Biochemist: How does an antibody grip a surface where arginines and aspartates crowd around a few small nonpolar side chains? The target is a response regulator receiver domain-containing protein from Alphaproteobacteria.

Its sequence is: MASDQKGDGALAKRVLLIEDEPNIIEALSFILSRAGYTVHTHEDGTTAMDKIRNQRPDMILLDVMLPGRSGFDILRDLRADPGTSDLPVMMLTARGQAKDRALAEALGADQFMTKPFANDEVCAQVRAMIGA

The starting Fv is: VH: QVQLVQSGAEVKKPGASVKVSCKASGYDLDNHRTNWMRQAPGQGLEWMGWIKTFQGKTTYADKFQGRVTFTLDTSISTAYMELSRLRSDDTAVYYCARGSFLDEDENSEKWGQGTLVTVSS VL: DVVMTQSPLSLPVTLGQPASISCRSSQSLLVSEDYTSLHWYLQKPGQSPQLLIYLMSNRAWGVPDRFSGSGSGTDFTLKISRVEAEDVGVYYCMQLINMIMTFGQGTKLEIK

Modelled complex:
């Protein structure tokens, strides 16, 4: 696409989506890919840290509820490792989890988004966190 | 190759302020956390706090709370540390550091070269 | 506040011999099942510190396998199996819980 030449030879920013809900994975992958990001996905909380290290993403979209390990446990691990401690993290959670927002902030999340989300809001937040 | 380049050495009198700059080259500052440390002559490393590029959030170590301010100028990829009401025991080499997971050959923090600040009457 | 205590503070070693540095924390550094936030840095003469070992036992990229880390939740050891001239410098343990960095006092390794 001619509009994608805007990066002046820069590689597309990489987003790692850690989420186990197939419909959410498909929707966010589509939205963010159309916005010009390279999207990788991962479903298993127990292997999430290995995936993060292997993919070396520019940011992480991290669901709180995952099989194996909670997103909070993964966030705690990320912030304890000097190699990953400054990776941008947006937490995804179900509506009505106000205590989850407070915990996410205390553990060092950079942003928090409640499901269901609007396409424009997701893109705006990702752009604000890592640019185009 | 990521590099953090700090401003040059400074000599200050007690009671003055100093502002140390830390310019990132090789990548944007966007969404990175910058840590600040210092090392007095013959002493160990001491963490002063950090600033996140996103939203400019800061955390200061208790010892420096009220005397240190971290700021950013993202248009020139530069972080700043300002320390006020300087005392002779603030004489130290000041470092900025950032973690870098994006370098294919490294999974480690990058540190600036250090800035010597000397406080003497 | 977490206090990190290293011993010894000065470590003269003969080339080719092993070296061992201890670090003790005032609180457990266990973050989760497999993660202990204890890291080791080396500051060579005239240089900025560089990461050597992360998460207790993992070598940073490019670190020779003569360096190893081990420990528990509060007691940690860095070992060098055969000291080389390039290993001279000051070694620091560091913890990174809640994104707060706390360094030990440092151990100066010298060739005697």
């Amino acid at each position: 696409m001619a509009s994608d030449q805007k990066g002046d030879g820069a590689l597309a920013k990489r987003v790692l989506l850690i989420e186990d809900e197939p419909n959410i994975i498909e929707a966010l992958s589509f939205i963010l890919s159309r916005a010009g990001y390279t999207v990788h996905t991962h479903e298993d909380g127990t292997t999430a840290m290995d995936k993060i290290r292997n993919q070396r993403p520019d940011m992480i979209l991290l669901d709180v509820m995952l099989p194996g390990r909670s997103g909070f446990d993964i966030l705690r691990d990320l912030r304890a490792d000097p190699g990953t401690s400054d990776l941008p993290v947006m937490m995804l959670t179900a509506r009505g989890q106000a205590k989850d927002r407070a915990l996410a902030e205390a553990l060092g999340a950079d942003q928090f988004m409640t499901k269901p989300f609007a396409n424009d809001e997701v893109c705006a937040q990702v752009r604000a966190m890592i640019g185009a | 190759q990521v590099q953090l380049v700090q401003s040059g050495a400074e000599v200050k009198k007690p009671g003055a302020s100093v502002k140390v700059s830390c310019k990132a080259s090789g990548y944007d500052l966007d969404n990175h956390r910058t840590n600040w440390m210092r090392q007095a002559p013959g002493q160990g490393l001491e963490w002063m706090g950090w600033i996140k590029t996103f939203q400019g959030k800061t955390t200061y170590a208790d010892k420096f709370q009220g005397r240190v301010t971290f700021t950013l100028d993202t248009s020139i990829s530069t972080a700043y540390m300002e320390l006020s009401r300087l005392r002779s025991d603030d004489t130290a080499v000041y470092y900025c550091a950032r973690g870098s997971f994006l370098d294919e050959d490294e999974n480690s923090e990058k540190w600036g070269q250090g800035t010597l600040v000397t406080v003497s009457s | 506040d977490v206090v990190m205590t290293q011993s010894p503070l000065s470590l003269p070693v003969t080339l080719g011999q092993p070296a061992s540095i201890s670090c003790r924390s005032s609180q457990s550094l266990l973050v989760s099942e497999d993660y202990t936030s204890l890291h080791w840095y080396l500051q060579k003469p005239g240089q900025s510190p560089q990461l050597l070992i992360y998460l207790m036992s993992n070598r940073a990229w490019g670190v020779p396998d003569r360096f190893s880390g081990s420990g528990s939740g509060t007691d940690f050891t860095l070992k060098i199996s055969r000291v080389e001239a390039e290993d001279v410098g000051v070694y620091y343990c560091m913890q990174l819980i809640n994104m707060i960095m706390t360094f030990g006092q440092g151990t100066k390794l010298e060739i005697k």

Structural biologist: These structures and outcomes are computed, so experiments could disagree. Numbering is sequential along each chain. Antibody residues carry VH or VL; the rest are the target's. The template is the best design so far.

Biochemist: Does VH F54L/VL Y35F/VL S37M make a weaker binder?

Structural biologist: VH Phe54 rests against Asp110, Ala128 and Met129. VL Tyr35 touches Met49 and Asp77 and hydrogen-bonds to Arg53, while VL Ser37 bonds to Ala80's backbone. The variant is predicted to be much weaker, with no reliable pose. Losing two hydroxyls may matter, but no mutation is isolated.

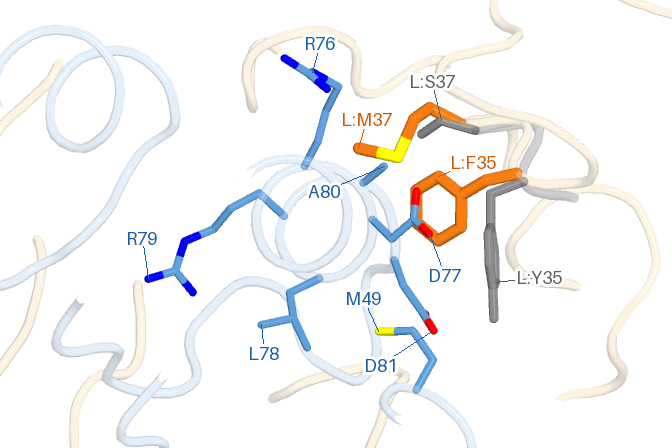
VL Y35F/S37M on the template's pose near Met49, Asp77 and Ala80, with old side chains gray, new ones orange and target residues blue. Each close-up shows one of several predicted models, with close polar atoms joined by dashes; only those that persist from model to model count as bonds in the text.

Biochemist: What does VH L102E/VL L55H do to complex formation?

Structural biologist: VH Leu102 grazes Arg56, and VL Leu55 lies against Asp81. Complex formation is predicted to be strongly disfavoured. No dependable structure explains why, though a glutamate near arginine might look attractive.

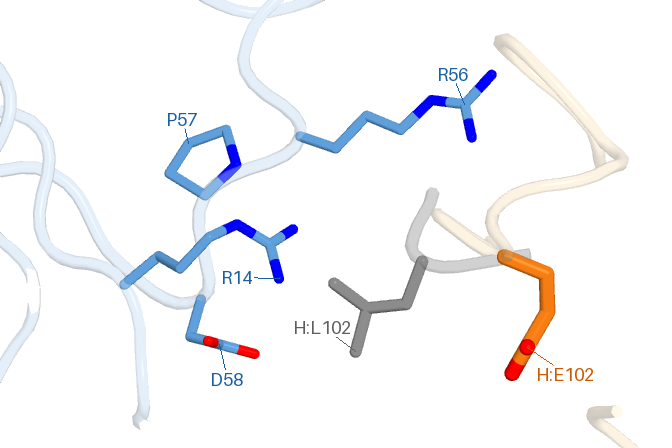
VH L102E beside Arg14, Arg56, Pro57 and Asp58.

Biochemist: Tighter, looser or the same for VL S32T/S37F?

Structural biologist: These serines hydrogen-bond to Asp77 and Ala80's backbone, respectively. Much looser, by prediction. The pose is uncertain, but phenylalanine cannot keep that backbone bond and may be too bulky.

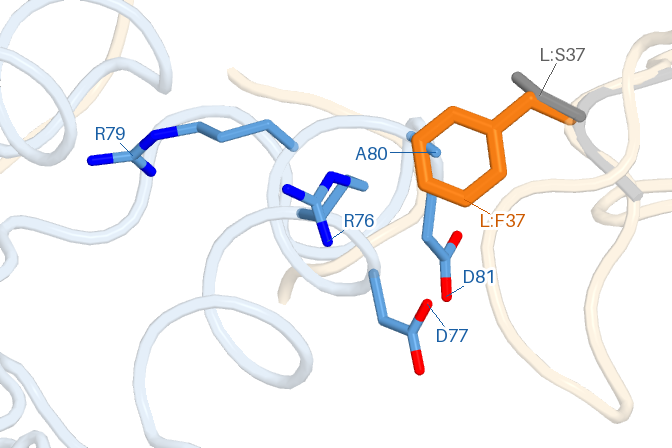
VL S37F on the template's pose near Asp77, Ala80 and Asp81.

Biochemist: How would you characterise VL V31L/Y35V/L96N?

Structural biologist: VL Val31 touches Arg76 and Ala80, VL Tyr35 spans Met49, Arg53 and Asp77, and VL Leu96 covers Ala80 and Pro82. Very unfavourable: predicted binding suffers, and no clear pose emerges. The nonpolar fit around Ala80 may be disturbed.

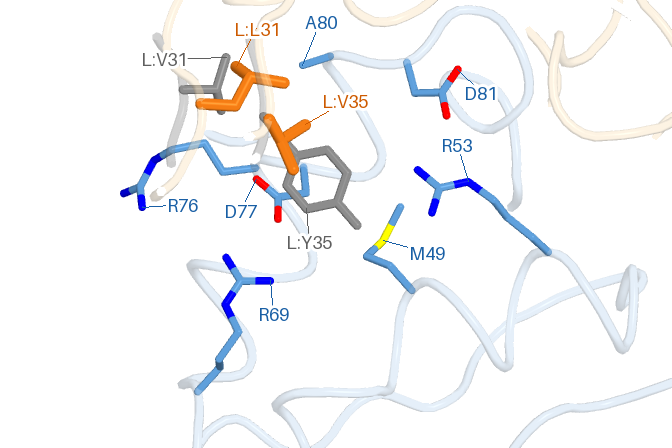
VL V31L/Y35V on the template's pose near Met49, Arg76 and Ala80.

Biochemist: Would VH F101M/VH D103N/VL Y54A weaken binding?

Structural biologist: VH Phe101 nestles among Ile52, Arg53, Arg56, Thr84 and Leu87. VH Asp103 brushes Arg56, and VL Tyr54 skims Asp81 and Pro82. Yes, predicted binding is far weaker. Two rings and a charge disappear together, and without a trustworthy pose I cannot apportion blame.

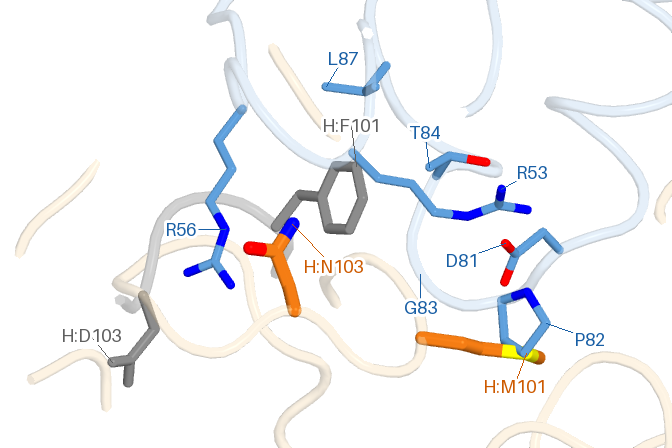
VH F101M/D103N on the template's pose near Arg53, Arg56 and Leu87.

Biochemist: What is the forecast for the complex with VL Y35V alone?

Structural biologist: That removes the ring against Met49 and Asp77 and the hydroxyl bonded to Arg53. Its formation is predicted to be heavily disfavoured, with no settled pose. Valine probably fails to replace the tyrosine's reach or its hydrogen bonding. This mutation could alone account for the VL V31L/Y35V/L96N result.

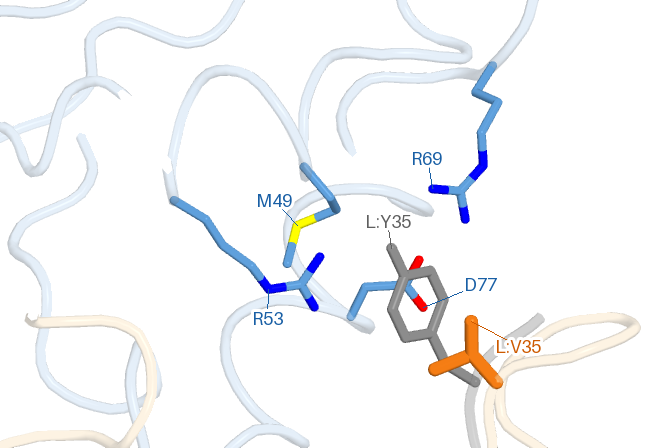
VL Y35V on the template's pose near Met49, Arg53 and Asp77.

Biochemist: Your verdict on VH R33T/VL S37F?

Structural biologist: VH Arg33 hydrogen-bonds to Ser85 and touches Asp86, though it sits near the like-charged Arg79. VL Ser37 holds Ala80's backbone. Far looser, as modelled, with no credible pose. Every replacement of VL Ser37 so far fares badly, suggesting a small polar niche, although none comes alone.

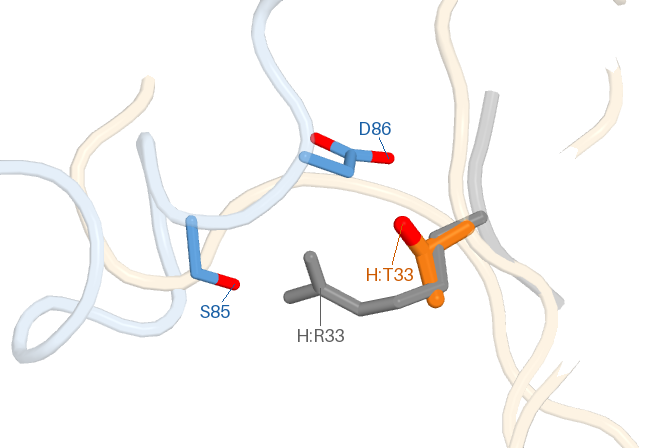
VH R33T on the template's pose beside Ser85 and Asp86.

Biochemist: Characterise VH F101R/VL Y35I/VL L96N for me.

Structural biologist: VH Phe101 contacts the Ile52 and Leu87 patch, VL Tyr35 bonds to Arg53, and VL Leu96 covers Ala80 and Pro82. Unfavourable: computed binding suffers greatly, so the starting design remains the template. The pose is unresolved, but isoleucine may share valine's shortcoming at VL 35.

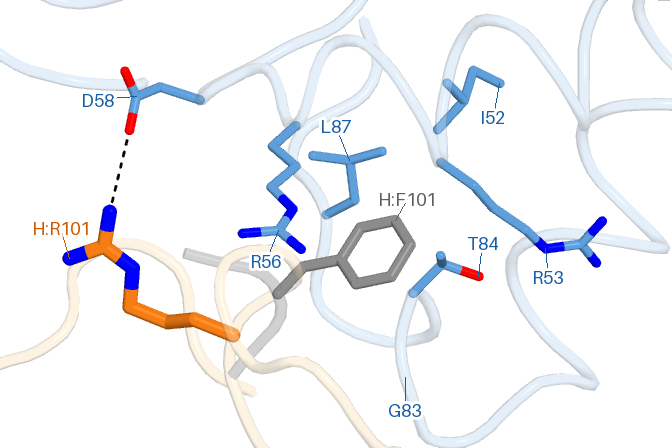
VH F101R among Ile52, Arg53, Arg56 and Leu87.

Biochemist: Is VH F101K/VH L102N/VL Y35T a weaker binder?

Structural biologist: VH Phe101 occupies that same patch, VH Leu102 grazes Arg56, and VL Tyr35 reaches Met49, Arg53 and Asp77. It is predicted to be stronger, in fact, and becomes the template. VH Lys101 lies against Pro57 and Asp58, VH Asn102 makes a backbone hydrogen bond to Arg56, and VL Tyr54 settles against Asp81. VL Thr35 hydrogen-bonds to Asp77. Threonine is shaped like valine but has a hydroxyl, which may explain its acceptance, though the three mutations share the credit.

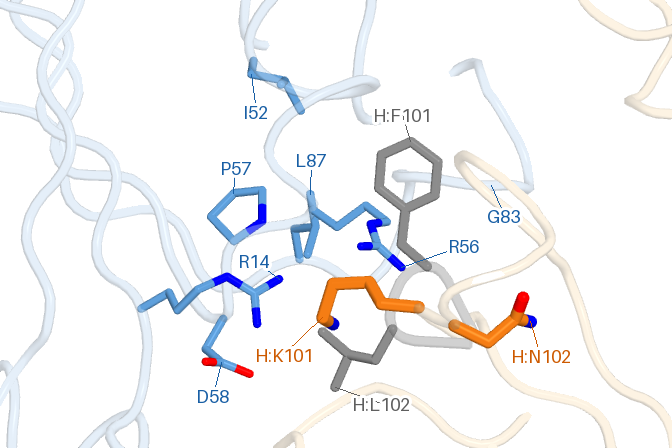
VH F101K/L102N near Arg56, Pro57 and Asp58.

Biochemist: How should VH K101R affect complex formation?

Structural biologist: The lysine touches Pro57 and Asp58. Complex formation is predicted to be essentially unaffected, so lysine stays. Arginine lies along Asp86, Leu87 and Pro88 and forms a salt bridge with Asp86. VH Arg33 gains a backbone hydrogen bond to Asp86 while VH Gly99 loses one, so gains and losses may cancel.

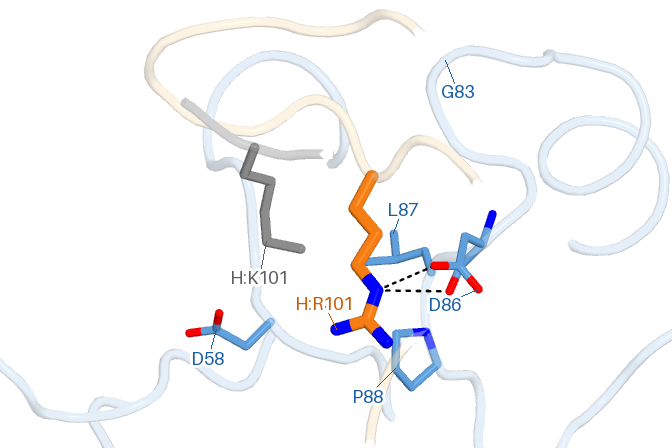
VH K101R near Asp58, Asp86 and Pro88, with the template laid onto the variant's pose.

Biochemist: And VH S100M: tighter, looser or the same?

Structural biologist: VH Ser100 has no consistent target contact. Tighter, the prediction says, and methionine joins the template. It only brushes Arg56, but VH Gly99 gains a backbone hydrogen bond to Arg56, and VH Asn107 bonds to the backbones of Ile52 and Arg53. The benefit is probably indirect, through the shape of CDR-H3.

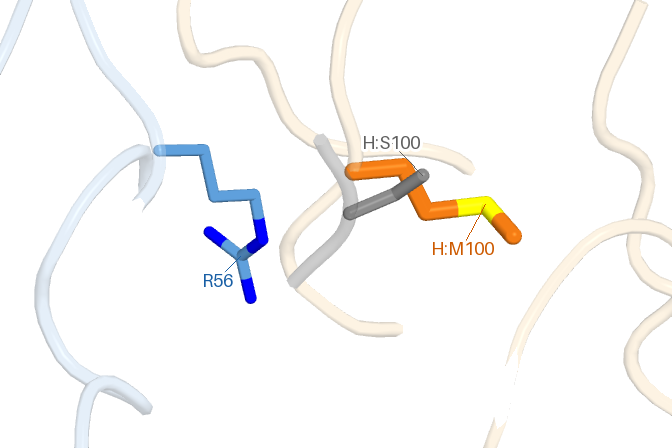
VH S100M beside Arg56.

Biochemist: What is the effect of VH G99A/K101L/N107D?

Structural biologist: VH Gly99 makes backbone hydrogen bonds to Arg56 and Asp86. VH Lys101 now touches Arg56, near Arg14, and VH Asn107 bonds to Ile52, Arg53 and Arg56. Very unfavourable: modelled binding suffers, and the template stands. VH Leu101 still touches Arg56, but VH Ala99 loses glycine's bonds, VH Asp107 has no lasting contact, and VL Tyr54 leaves Arg53 for Asp81. The dismantled hydrogen-bond network is a likely cause.

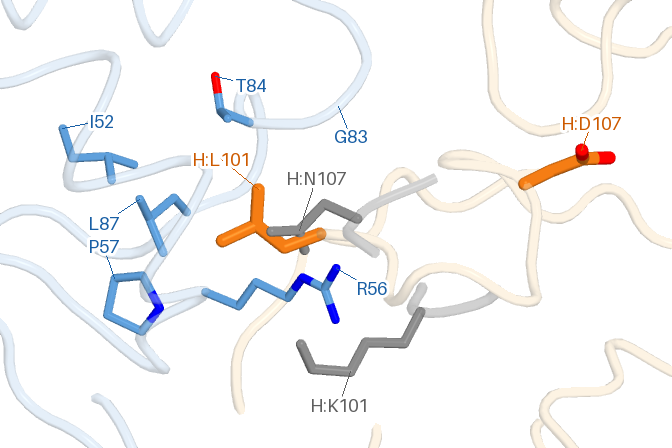
VH K101L/N107D near Ile52, Arg56 and Thr84, with the template laid onto the variant's pose.

Biochemist: Might VH L29I/VL Y54R weaken the binder?

Structural biologist: VH Leu29 makes no regular contact, while VL Tyr54, in the framework, touches and hydrogen-bonds to Arg53. No, predicted binding is stronger, and both mutations enter the template. VH Ile29 also lacks steady contact, but VL Arg54 forms a salt bridge with Asp81 despite nearby Arg53. The pose shifts: VH Lys57 pairs with Glu105, VH Met100 meets Pro82, VH Arg33 trades packing against Asp86 for a backbone bond, and VH Gly99 loses both its bonds. The salt bridges plausibly help, but neither mutation is tested alone.

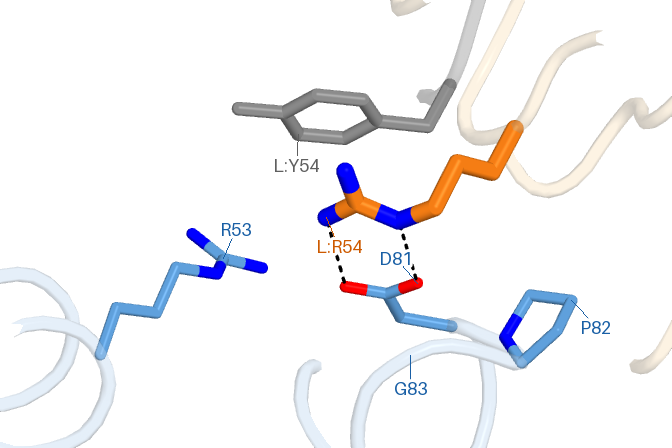
VL Y54R near Arg53, Asp81 and Pro82.

Biochemist: What do you expect for complex formation with VH F54L/E109I?

Structural biologist: VH Phe54 rests on Asp110 and Met129, and VH Glu109 just reaches Pro82. It is predicted to be about unchanged, so neither mutation is kept. VH Leu54 touches Ala128, VH Gln55 bonds to Asp110's backbone, and VH Ile109 meets Pro82 as VH Met100 leaves it. This looks like an even exchange.

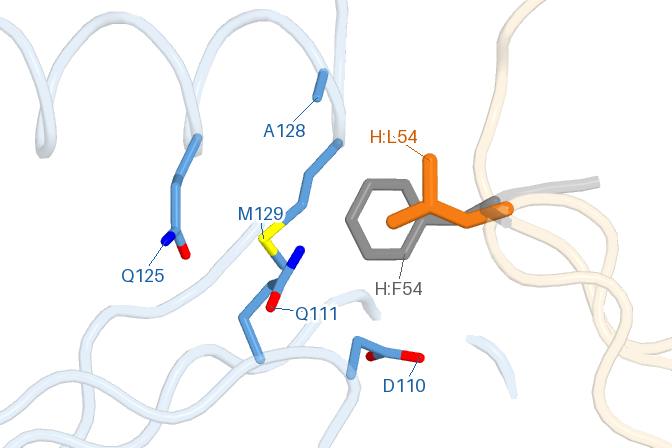
VH F54L near Asp110, Ala128 and Met129.

Biochemist: Which design is best overall?

Structural biologist: The one carrying VH L29I/S100M/F101K/L102N and VL Y35T/Y54R. It is predicted to bind far better than the start, with a confidently modelled interface.

Its sequence is: VH: QVQLVQSGAEVKKPGASVKVSCKASGYDIDNHRTNWMRQAPGQGLEWMGWIKTFQGKTTYADKFQGRVTFTLDTSISTAYMELSRLRSDDTAVYYCARGMKNDEDENSEKWGQGTLVTVSS VL: DVVMTQSPLSLPVTLGQPASISCRSSQSLLVSEDTTSLHWYLQKPGQSPQLLIRLMSNRAWGVPDRFSGSGSGTDFTLKISRVEAEDVGVYYCMQLINMIMTFGQGTKLEIK

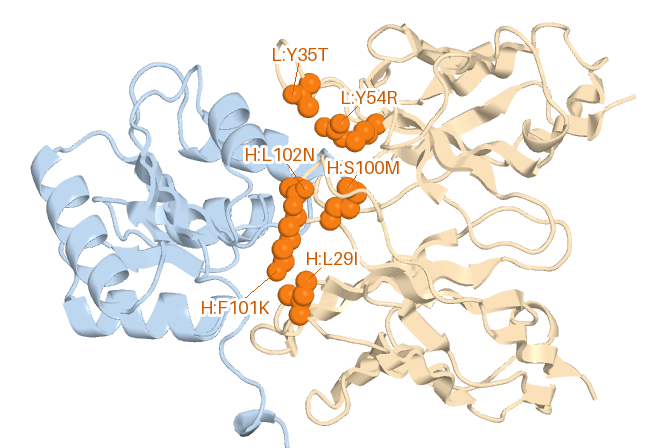
The whole final complex, with the target pale blue, the binder pale orange and side chains that differ from the start as orange spheres.

Biochemist: So what does this target want from a binder?

Structural biologist: The predictions favour a close fit around Ala80 and Pro82: nonpolar VL Val31, VL Leu51 and VL Leu96, with VL Ser37 and VL His39 bonding to Ala80's backbone. Small hydroxyl side chains at VL 32 and VL 35 suit Asp77.

Around that centre, they favour complementary charges. VL Arg54 pairs with Asp81, VH Lys52 with Asp110, VH Lys57 with Glu105, VH Asp103 with Arg53, and VH Glu104 with Arg56. In the final model, the backbone of VH 100 to 103 bonds to Gly83, Ser85 and Asp86, and VH Arg33 holds the same loop. Methionine is preferred to serine at VH 100, and either lysine or arginine serves at VH 101.

They argue against valine at VL 35 and, less certainly because those mutations come in groups, against bulk at VL 37, a polar residue at VL 96, or stripping CDR-H3 of its hydrogen bonds without replacing them.